The target is a hemerythrin-like metal-binding domain-containing protein from Gammaproteobacteria.

Target sequence: MPLMDWSDAYQLGLPLMDDTHQEFVALVNKTHDANNADFKVLFTELLTHTQAHFDKENQLMVATKFPALGEHQAEHQRVINELKQFKQRVDKGMISFGRAYIKDRLPEWFALHTKTMDSALAVHLQRVNYSA

Starting antibody Fv: VH: QVQLVQSGAEVRKPGASVTVSCKTSGYTFTNSIIVWVRQAPGQGLEWMGVIYVRVDSSYFAQKFKGRVTLTRDTSTSTVFMELSSLRSDDTAIYYCARLNNSVTKKGYTRNLEFWGQGTLVTVSS VL: DIVMTQSPLSLPVTPGEAASISCRSSQSLLGIEGNNSLDWYLQKPGQSPQLLIYLVSNRHTGVPHRFSGSGSGTEFTLKISRVEAEDVGVYYCMQNRYPPTFGQGTKVEIK

Folding the sequences together gives this model.
């Protein structure tokens, strides 16, 4: 069984966000299952993917004047900083710190963030008839 | 067992509208993502759009924007596709399909595992 | 939109012979996680399409082992090692990134 199962509750009803979230979940699972040699590379790819995803969401929030932009962007920055800190440890060979983060912290955060903050953004984008 | 059962064949004149229904069973309706695909006689498959039942959001291929509406009725577990301003080149079989939206050890999928039987819509004067 | 181009569009085969169908995408389908978002469907005469292969090479439940898929990036192939009469129909590749798009179809016939 994969580390993260895709749940119907993660489906926001926005194809581009849902696609990116599926890619994120798939990449987290692949990183979790990787041997030590591949783990470092995949962790970096996860950080890069997550940053690009957050940048796109931030652009959507700015373009559509999302009321909770500040709170959402702050949470994005917090997670990116966290990923960067763990990447530094992984780069120095402390793989177990990265593995624990992937296994224990990141899935719980994703579930909550998707169901709360991303869901609110998705509802907002639908209300303003966004069709990017 | 997942099933999608579509309404029967329709005949319309140019300029009219048509509604095709897609009744679902065998899974939780509100979690469904239903895709619409059409196939003109002798032609290939053409993706038209998608409805996310839980949040009632819909998205369409650019070609169909402004002419197609997707709606749902949760009390009957049914999705409806309405195509307006019909033209003779809208003659086709219209399919609904359920999107299998999952992540496995082999990667993520967005495939069309379950299909309705199709509904022929004929547009002629 | 990503354009999917199939070849050949018509493929007459003798039962027991191999068949090969090519699918080419206008953009790479390779995701950052290393998987390609490419599926294959078969539409038998008078029937709805059915899922055959997902993620390039994985057979859907109940699909015979004579069907295999391969490829990466922009080039993908479906092979039928020994065509049987029941394999007649139109084969479609589909890329599944938004918005999804189909190839033109390849009609496989027994000659």
């Amino acid at each position: 069984m994969p580390l993260m199962d895709w749940s119907d509750a993660y489906q926001l009803g926005l194809p581009l966000m849902d696609d990116t979230h599926q890619e994120f979940v798939a990449l987290v699972n692949k990183t979790h299952d990787a041997n030590n040699a591949d783990f470092k590379v995949l962790f970096t790819e996860l950080l890069t993917h997550t940053q690009a995803h957050f940048d796109k969401e931030n652009q959507l929030m700015v373009a559509t004047k999302f009321p909770a932009l500040g709170e959402h962007q702050a949470e994005h920055q917090r997670v990116i900083n966290e990923l960067k800190q763990f990447k530094q440890r992984v780069d120095k060979g402390m793989i177990s710190f990265g593995r624990a983060y992937i296994k224990d912290r990141l899935p719980e955060w994703f579930a909550l963030h998707t169901k709360t903050m991303d869901s609110a953004l998705a509802v907002h984008l639908q209300r303003v008839n966004y069709s990017a | 067992q997942v099933q999608l059962v579509q309404s029967g064949a329709e005949v319309r004149k140019p300029g009219a509208s048509v509604t095709v229904s897609c009744k679902t069973s065998g899974y939780t309706f509100t979690n469904s993502i239903i895709v619409w695909v059409r196939q003109a006689p002798g032609q290939g498959l053409e993706w038209m759009g998608v409805i996310y039942v839980r949040v009632d959001s819909s998205y369409f291929a650019q070609k169909f924007k402004g002419r197609v509406t997707l709606t749902r009725d949760t009390s009957t577990s049914t999705v409806f596709m309405e195509l307006s301003s019909l033209r003779s080149d809208d003659t086709a079989i219209y399919y609904c399909a359920r999107l299998n939206n999952s992540v496995t050890k082999k990667g993520y999928t967005r495939n069309l595992e379950f299909w309705g039987q199709g509904t022929l819509v004929t547009v002629s004067s | 939109d990503i354009v999917m181009t199939q070849s050949p569009l018509s493929l007459p085969v003798t039962p027991g012979e191999a068949a090969s169908i090519s699918c080419r995408s206008s953009q790479s389908l390779l995701g950052i996680e290393g998987n390609n978002s490419l599926d294959w469907y078969l539409q038998k005469p008078g029937q709805s399409p059915q899922l055959l292969i997902y993620l390039v090479s994985n057979r859907h439940t109940g699909v015979p082992h004579r069907f295999s898929g391969s490829g990466s990036g922009t080039e993908f192939t479906l092979k039928i090692s020994r065509v049987e009469a029941e394999d007649v129909g139109v084969y479609y590749c589909m890329q599944n990134r938004y918005p999804p798009t189909f190839g033109q179809g390849t009609k496989v016939e027994i000659k």

All structures and outcomes described here are computational predictions, and none has been tested experimentally.

The first variant combines H:Tyr52 to Lys with H:Val103 to Arg and is predicted to diminish binding greatly. (H: and L: mark the heavy and light chains, target residues have no prefix, and each chain is numbered sequentially.) In the starting design, H:Tyr52 rests against Gly13 and Pro15, while H:Val103 meets Trp6, Val25 and Ala26. The variant cannot be placed reliably on the target. Both mutations bring a positive charge to a largely nonpolar surface, so either could be responsible. The starting design remains the reference, the best design so far, from which each variant is made and against which it is judged.

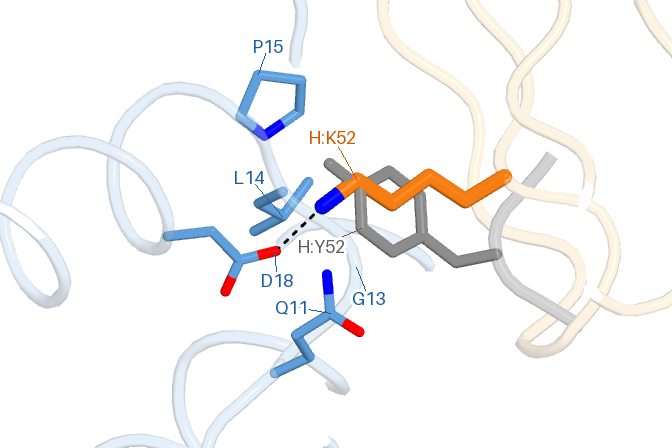
H:Tyr52 to Lys near Gly13 and Pro15, with the old side chain in gray, the new one in orange and target residues in blue. Here and below, any dashes link polar atoms that lie close in one sampled model; the discussion ignores those that don't recur across predictions.

Mutating L:Tyr98 to Asp makes the antibody far less likely to bind, by the model. The tyrosine, in CDR-L3, covers Pro15 and Leu16 and hydrogen-bonds through its backbone to Asp19. No dependable binding mode emerges with aspartate, which probably leaves the nonpolar patch uncovered and may repel Asp19. The tyrosine stays.

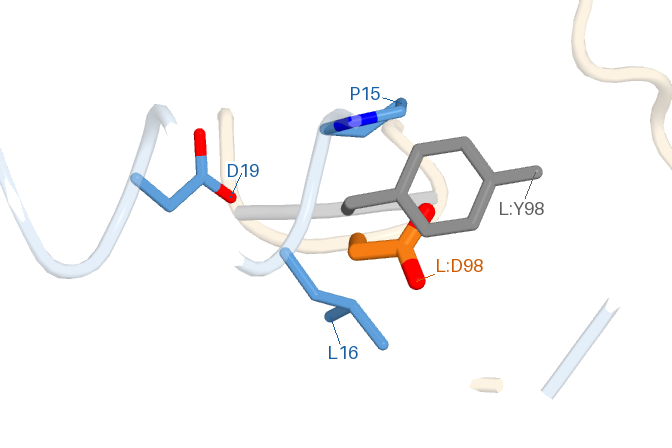
L:Tyr98 to Asp, superposed on the pose of the reference, with Pro15, Leu16 and Asp19.

At the same position, L:Tyr98 to His is predicted to be harmless, leaving binding about level. Histidine keeps the contact with Pro15, though not those with Leu16 and Asp19. Taken with the aspartate result, this suggests that a ring against Pro15 supplies much of what the position needs. With nothing gained, the reference is unchanged.

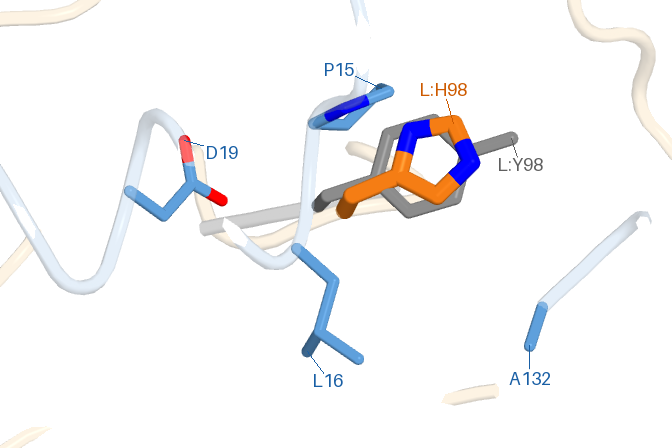
L:Tyr98 to His beside Pro15, Leu16 and Asp19.

The pairing of H:Ser57 to Ala and H:Ser102 to Ala is predicted to be harmful and is dropped. In the reference, H:Ser57 hydrogen-bonds to the Gly13 backbone and touches Gln126, and H:Ser102 bonds to Gln22 through its own backbone. The variant's placement is uncertain. Alanine can still make backbone bonds, so the missing hydroxyl of H:Ser57 is the likelier cause, although neither mutation is tested alone.

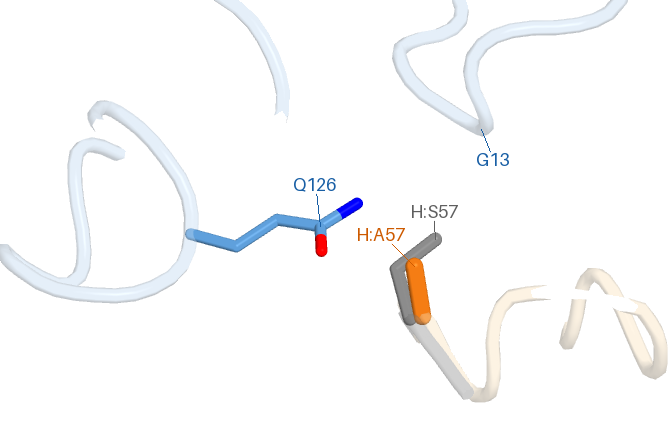
H:Ser57 to Ala with Gly13 and Gln126.

H:Val55 to Arg together with H:Asn101 to Ser is predicted to boost binding. The valine, in CDR-H2, only grazes Leu12, Gly13 and Gln126, whereas the longer arginine lies along Leu12 and hydrogen-bonds to its backbone and to Ser119. H:Ser101 preserves the bond that asparagine makes to Gln22, while H:Arg54 loses its bond to the Gln11 backbone. The added reach of H:Arg55 is a plausible source of the gain, but the serine may also contribute. Both mutations enter the new reference.

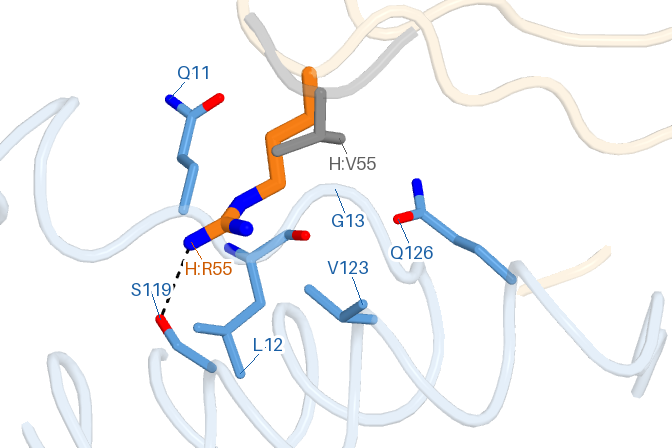
H:Val55 to Arg among Leu12, Gly13, Ser119 and Gln126.

A variant carrying H:Asn31 to Gln and H:Ser57 to Tyr is much less likely to bind, by the model, and is not kept. H:Asn31 hydrogen-bonds to Asp8 in the reference, and H:Ser57 to Gln126 and the Gly13 backbone. With both side chains enlarged, the model finds no convincing complex. Glutamine may overshoot its partner, and tyrosine may be too bulky to sit so near the target backbone.

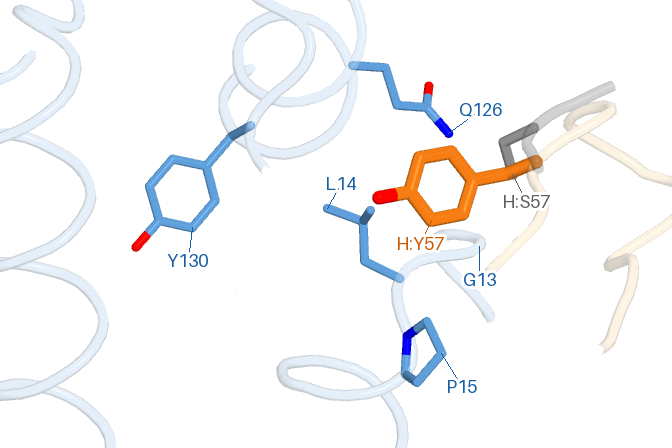
H:Ser57 to Tyr near Gly13, Pro15, Gln126 and Tyr130.

Predicted binding also diminishes sharply with H:Arg55 to Ile and H:Tyr108 to Phe. Isoleucine cannot reproduce the arginine's hydrogen bonds to Leu12 and Ser119. Phenylalanine retains the ring that lies over Gln22 and Glu23, but lacks the hydroxyl that bonds to Glu23. The variant has no well-defined position on the target, perhaps because of either or both of these polar losses, and the reference stands.

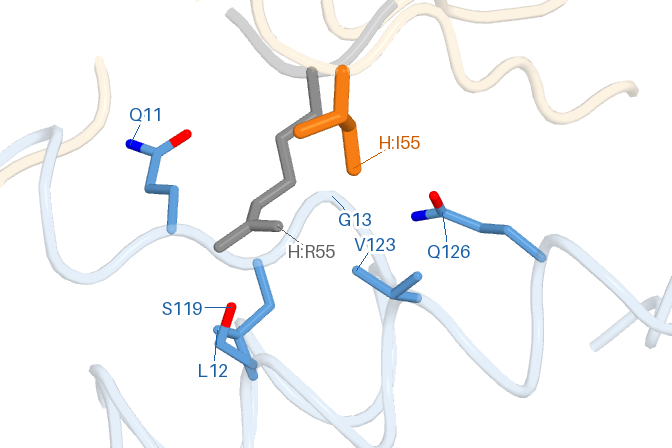
H:Arg55 to Ile with Leu12, Ser119 and Gln126.

On its own, H:Tyr52 to Leu is predicted to be very harmful. The tyrosine's contact with Gly13 and Pro15 gives way to an uncertain complex, so hydrophobicity alone appears insufficient here. Glycine and proline present a shallow surface that a flat ring probably covers better than a branched side chain. The tyrosine is retained.

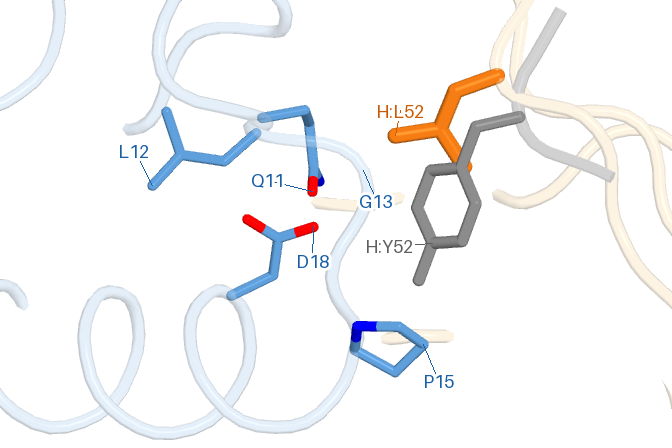
H:Tyr52 to Leu beside Gln11, Gly13 and Pro15.

In CDR-L1, L:Ile32 to Phe and L:Glu33 to Ser are predicted to boost binding greatly. The isoleucine contacts Glu23, Leu27 and His49, and the phenylalanine settles against Leu27, Glu45 and His49. The glutamate touches Ala26 and bonds through its backbone to Lys30. Serine keeps that bond, lies against Lys30 and adds a backbone bond to Glu45. CDR-H3 adjusts too: H:Ser101 gains a hydrogen bond to Trp6, the H:Ser102 backbone bonds to Gln22, and H:Tyr108 trades its bond to Glu23 for contact with Ala26. The gain may reflect a broader aromatic surface, the removal of a negative charge near Glu23 and Glu45, or both. This variant becomes the reference.

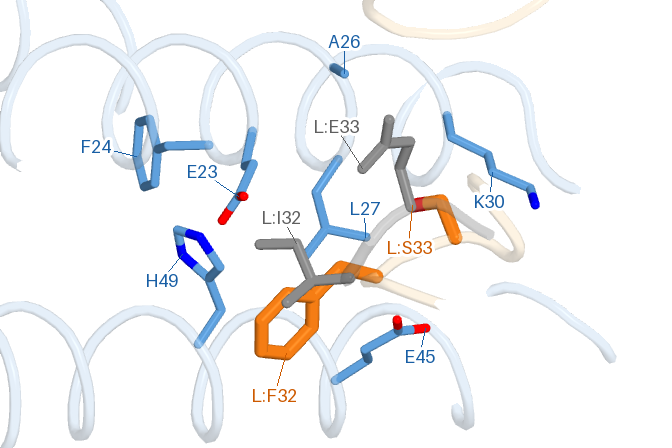
L:Ile32 to Phe and L:Glu33 to Ser with Glu23, Leu27, Lys30, Glu45 and His49.

By the model, H:Arg110 to Leu leaves the antibody far less likely to bind. The arginine forms a salt bridge with Asp19 and a hydrogen bond to Gln22. A leucine side chain can make neither, which probably explains why no reliable arrangement is found. The mutation is discarded.

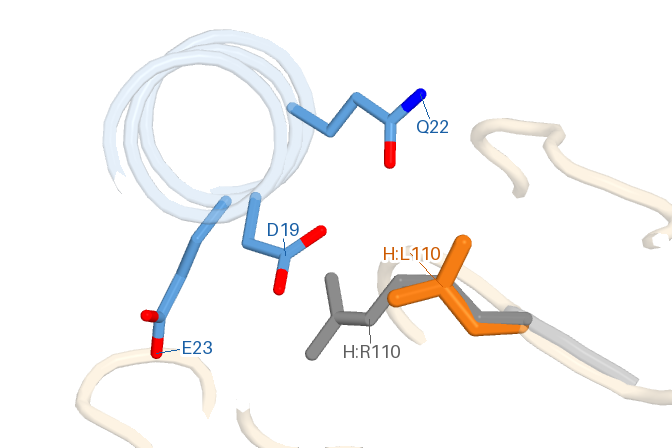
H:Arg110 to Leu near Asp19, Gln22 and Glu23.

Combining H:Ser101 to Phe with H:Val103 to Tyr is predicted to be severely harmful. In the reference, the serine hydrogen-bonds to Trp6 and Gln22, and the valine fits among Trp6, Gln22 and Ala26. The model cannot settle the variant on the target. This part of CDR-H3 may lack room for the rings, and phenylalanine also removes a hydrogen-bonding hydroxyl. Both smaller residues stay.

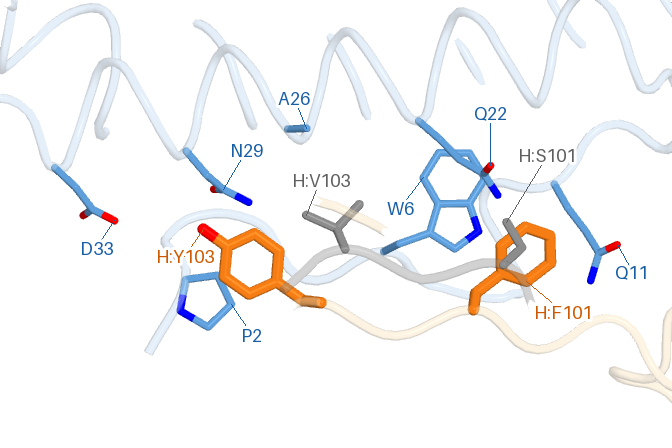
H:Ser101 to Phe and H:Val103 to Tyr with Trp6, Gln22 and Ala26.

The mutation H:Arg110 to Lys is predicted to be helpful. Lysine keeps the salt bridge with Asp19 and gives up the bond to Gln22. Elsewhere, H:Tyr52 and H:Arg54 gain contact with Gln11, and the H:Ser101 backbone bonds to Gln22. The bonds from H:Ser101 to Trp6 and from H:Ser102 to Gln22 disappear, as does the contact of H:Tyr108 with Ala26. These exchanges do not clearly explain the gain, but the contrast with leucine suggests that positive charge is what this position requires. The lysine variant is the new reference.

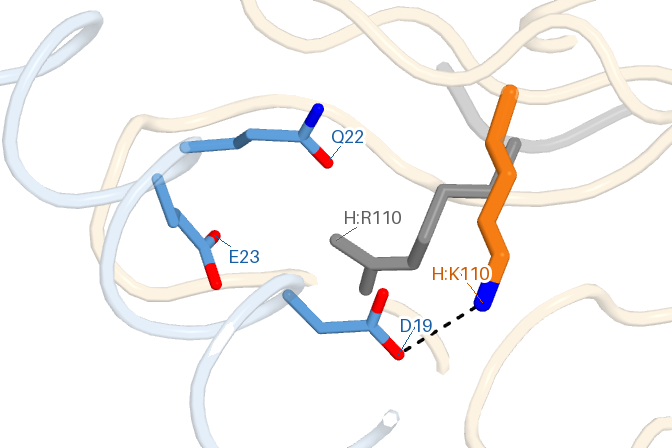
H:Arg110 to Lys near Asp19, Gln22 and Glu23.

With H:Tyr59 to Met and L:Gly31 to Ala, binding is predicted to diminish greatly. The tyrosine spans Gly13, Leu14 and Pro15 and hydrogen-bonds to the Gly13 backbone, whereas methionine touches only Pro15 and Ser131. The alanine makes fuller contact with Glu23 than glycine does, but L:Phe32 leaves Glu23 and picks up Thr48. H:Arg54 loses contact with Gln11, and H:Arg55 exchanges its bond to Gln126 for one to the Gln11 backbone. Losing the tyrosine's ring and hydroxyl seems the likelier cause, though a disturbance of CDR-L1 cannot be excluded. Neither mutation is adopted.

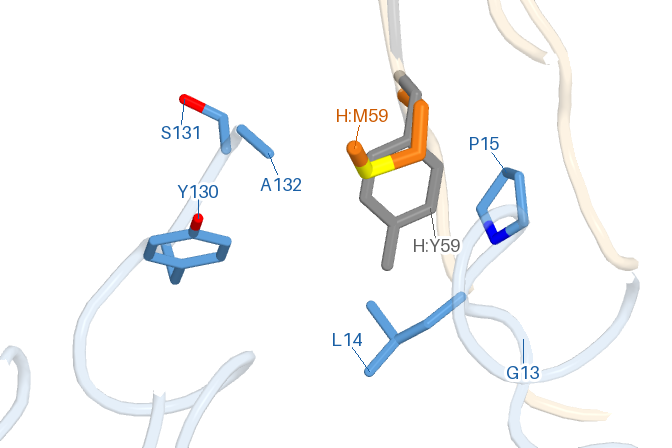
H:Tyr59 to Met beside Gly13, Leu14, Pro15 and Ser131.

The model rates a variant with H:Ser101 to Asp and L:Phe32 to Leu as far less likely to bind. In the reference, the serine hydrogen-bonds to Gln22, and the phenylalanine contacts Glu23 and His49. The variant docks differently, with the H:Asp101 backbone bonded to Lys30 and L:Leu32 against Leu47, its backbone bonded to Thr48. A new negative charge near Asp19 and Glu23 may disfavor the original arrangement, as may the loss of the ring. The reference is kept.

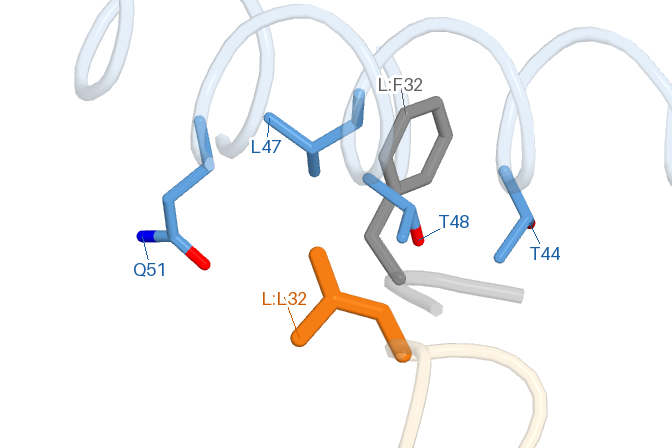
L:Phe32 to Leu near Leu47 and Thr48, with the reference antibody superposed on the variant's pose.

Changing H:Tyr52 to Ile and H:Arg54 to His is predicted to be very harmful, and the variant is set aside. The tyrosine lies against Gln11, Gly13 and Pro15, while the arginine touches Gln11 and hydrogen-bonds to the Asp8 backbone. No trustworthy complex is obtained after the change. The result agrees with the earlier leucine mutation in suggesting a need for the ring of H:Tyr52, although histidine may also be too short to reach Asp8.

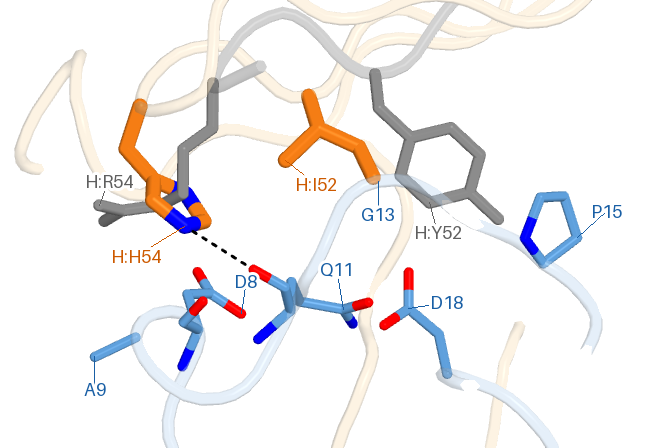
H:Tyr52 to Ile and H:Arg54 to His with Asp8, Gln11, Gly13 and Pro15.

The best design overall carries H:Val55 to Arg, H:Asn101 to Ser, H:Arg110 to Lys, L:Ile32 to Phe and L:Glu33 to Ser. By the model, it is far more likely to bind than the starting antibody, and its interface is predicted with confidence.

Final sequence: VH: QVQLVQSGAEVRKPGASVTVSCKTSGYTFTNSIIVWVRQAPGQGLEWMGVIYVRRDSSYFAQKFKGRVTLTRDTSTSTVFMELSSLRSDDTAIYYCARLNSSVTKKGYTKNLEFWGQGTLVTVSS VL: DIVMTQSPLSLPVTPGEAASISCRSSQSLLGFSGNNSLDWYLQKPGQSPQLLIYLVSNRHTGVPHRFSGSGSGTEFTLKISRVEAEDVGVYYCMQNRYPPTFGQGTKVEIK

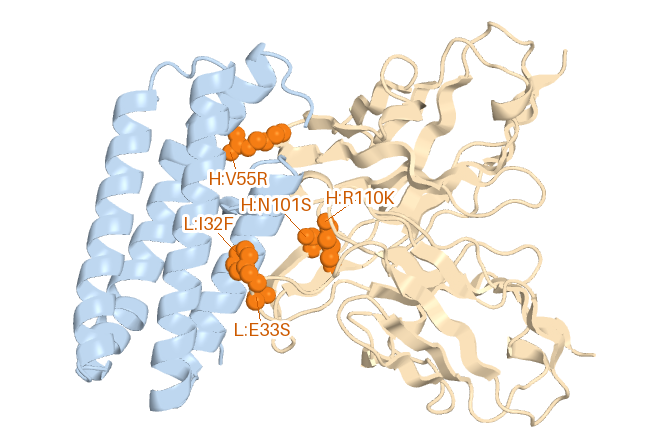
The whole final complex, with the target in pale blue, the antibody in pale orange and the side chains that differ from the start as orange spheres.

Against this target, the predictions favor aromatic rings over the stretch from Gly13 to Leu16: tyrosines at H:52 and H:59, and tyrosine or histidine at L:98. Around these rings they favor polar side chains of suitable length, with H:Asn31 and H:Arg54 at Asp8, a small H:Ser57 at the Gly13 backbone, and a long H:Arg55 reaching Leu12 and Ser119.

Along the helix from Asp19 to Lys30, they favor a positive charge at H:110, preferably lysine, opposite Asp19. A small, neutral hydrogen-bonding residue at H:101 serves Gln22, a compact nonpolar one at H:103 fits among Trp6, Val25 and Ala26, and H:Tyr108 covers Asp19, Gln22 and Glu23. In CDR-L1, the preferred pair is an aromatic L:32 near His49 and a small, uncharged L:33 near Glu23.

The changes most clearly predicted to be harmful, because each is made alone, are leucine in place of the ring at H:52, an acid at L:98, and loss of the charge at H:110. Paired mutations suggest, less firmly, avoiding bulky side chains at H:57, H:101 and H:103, and negative charge near the target's Asp19, Glu23 and Glu45.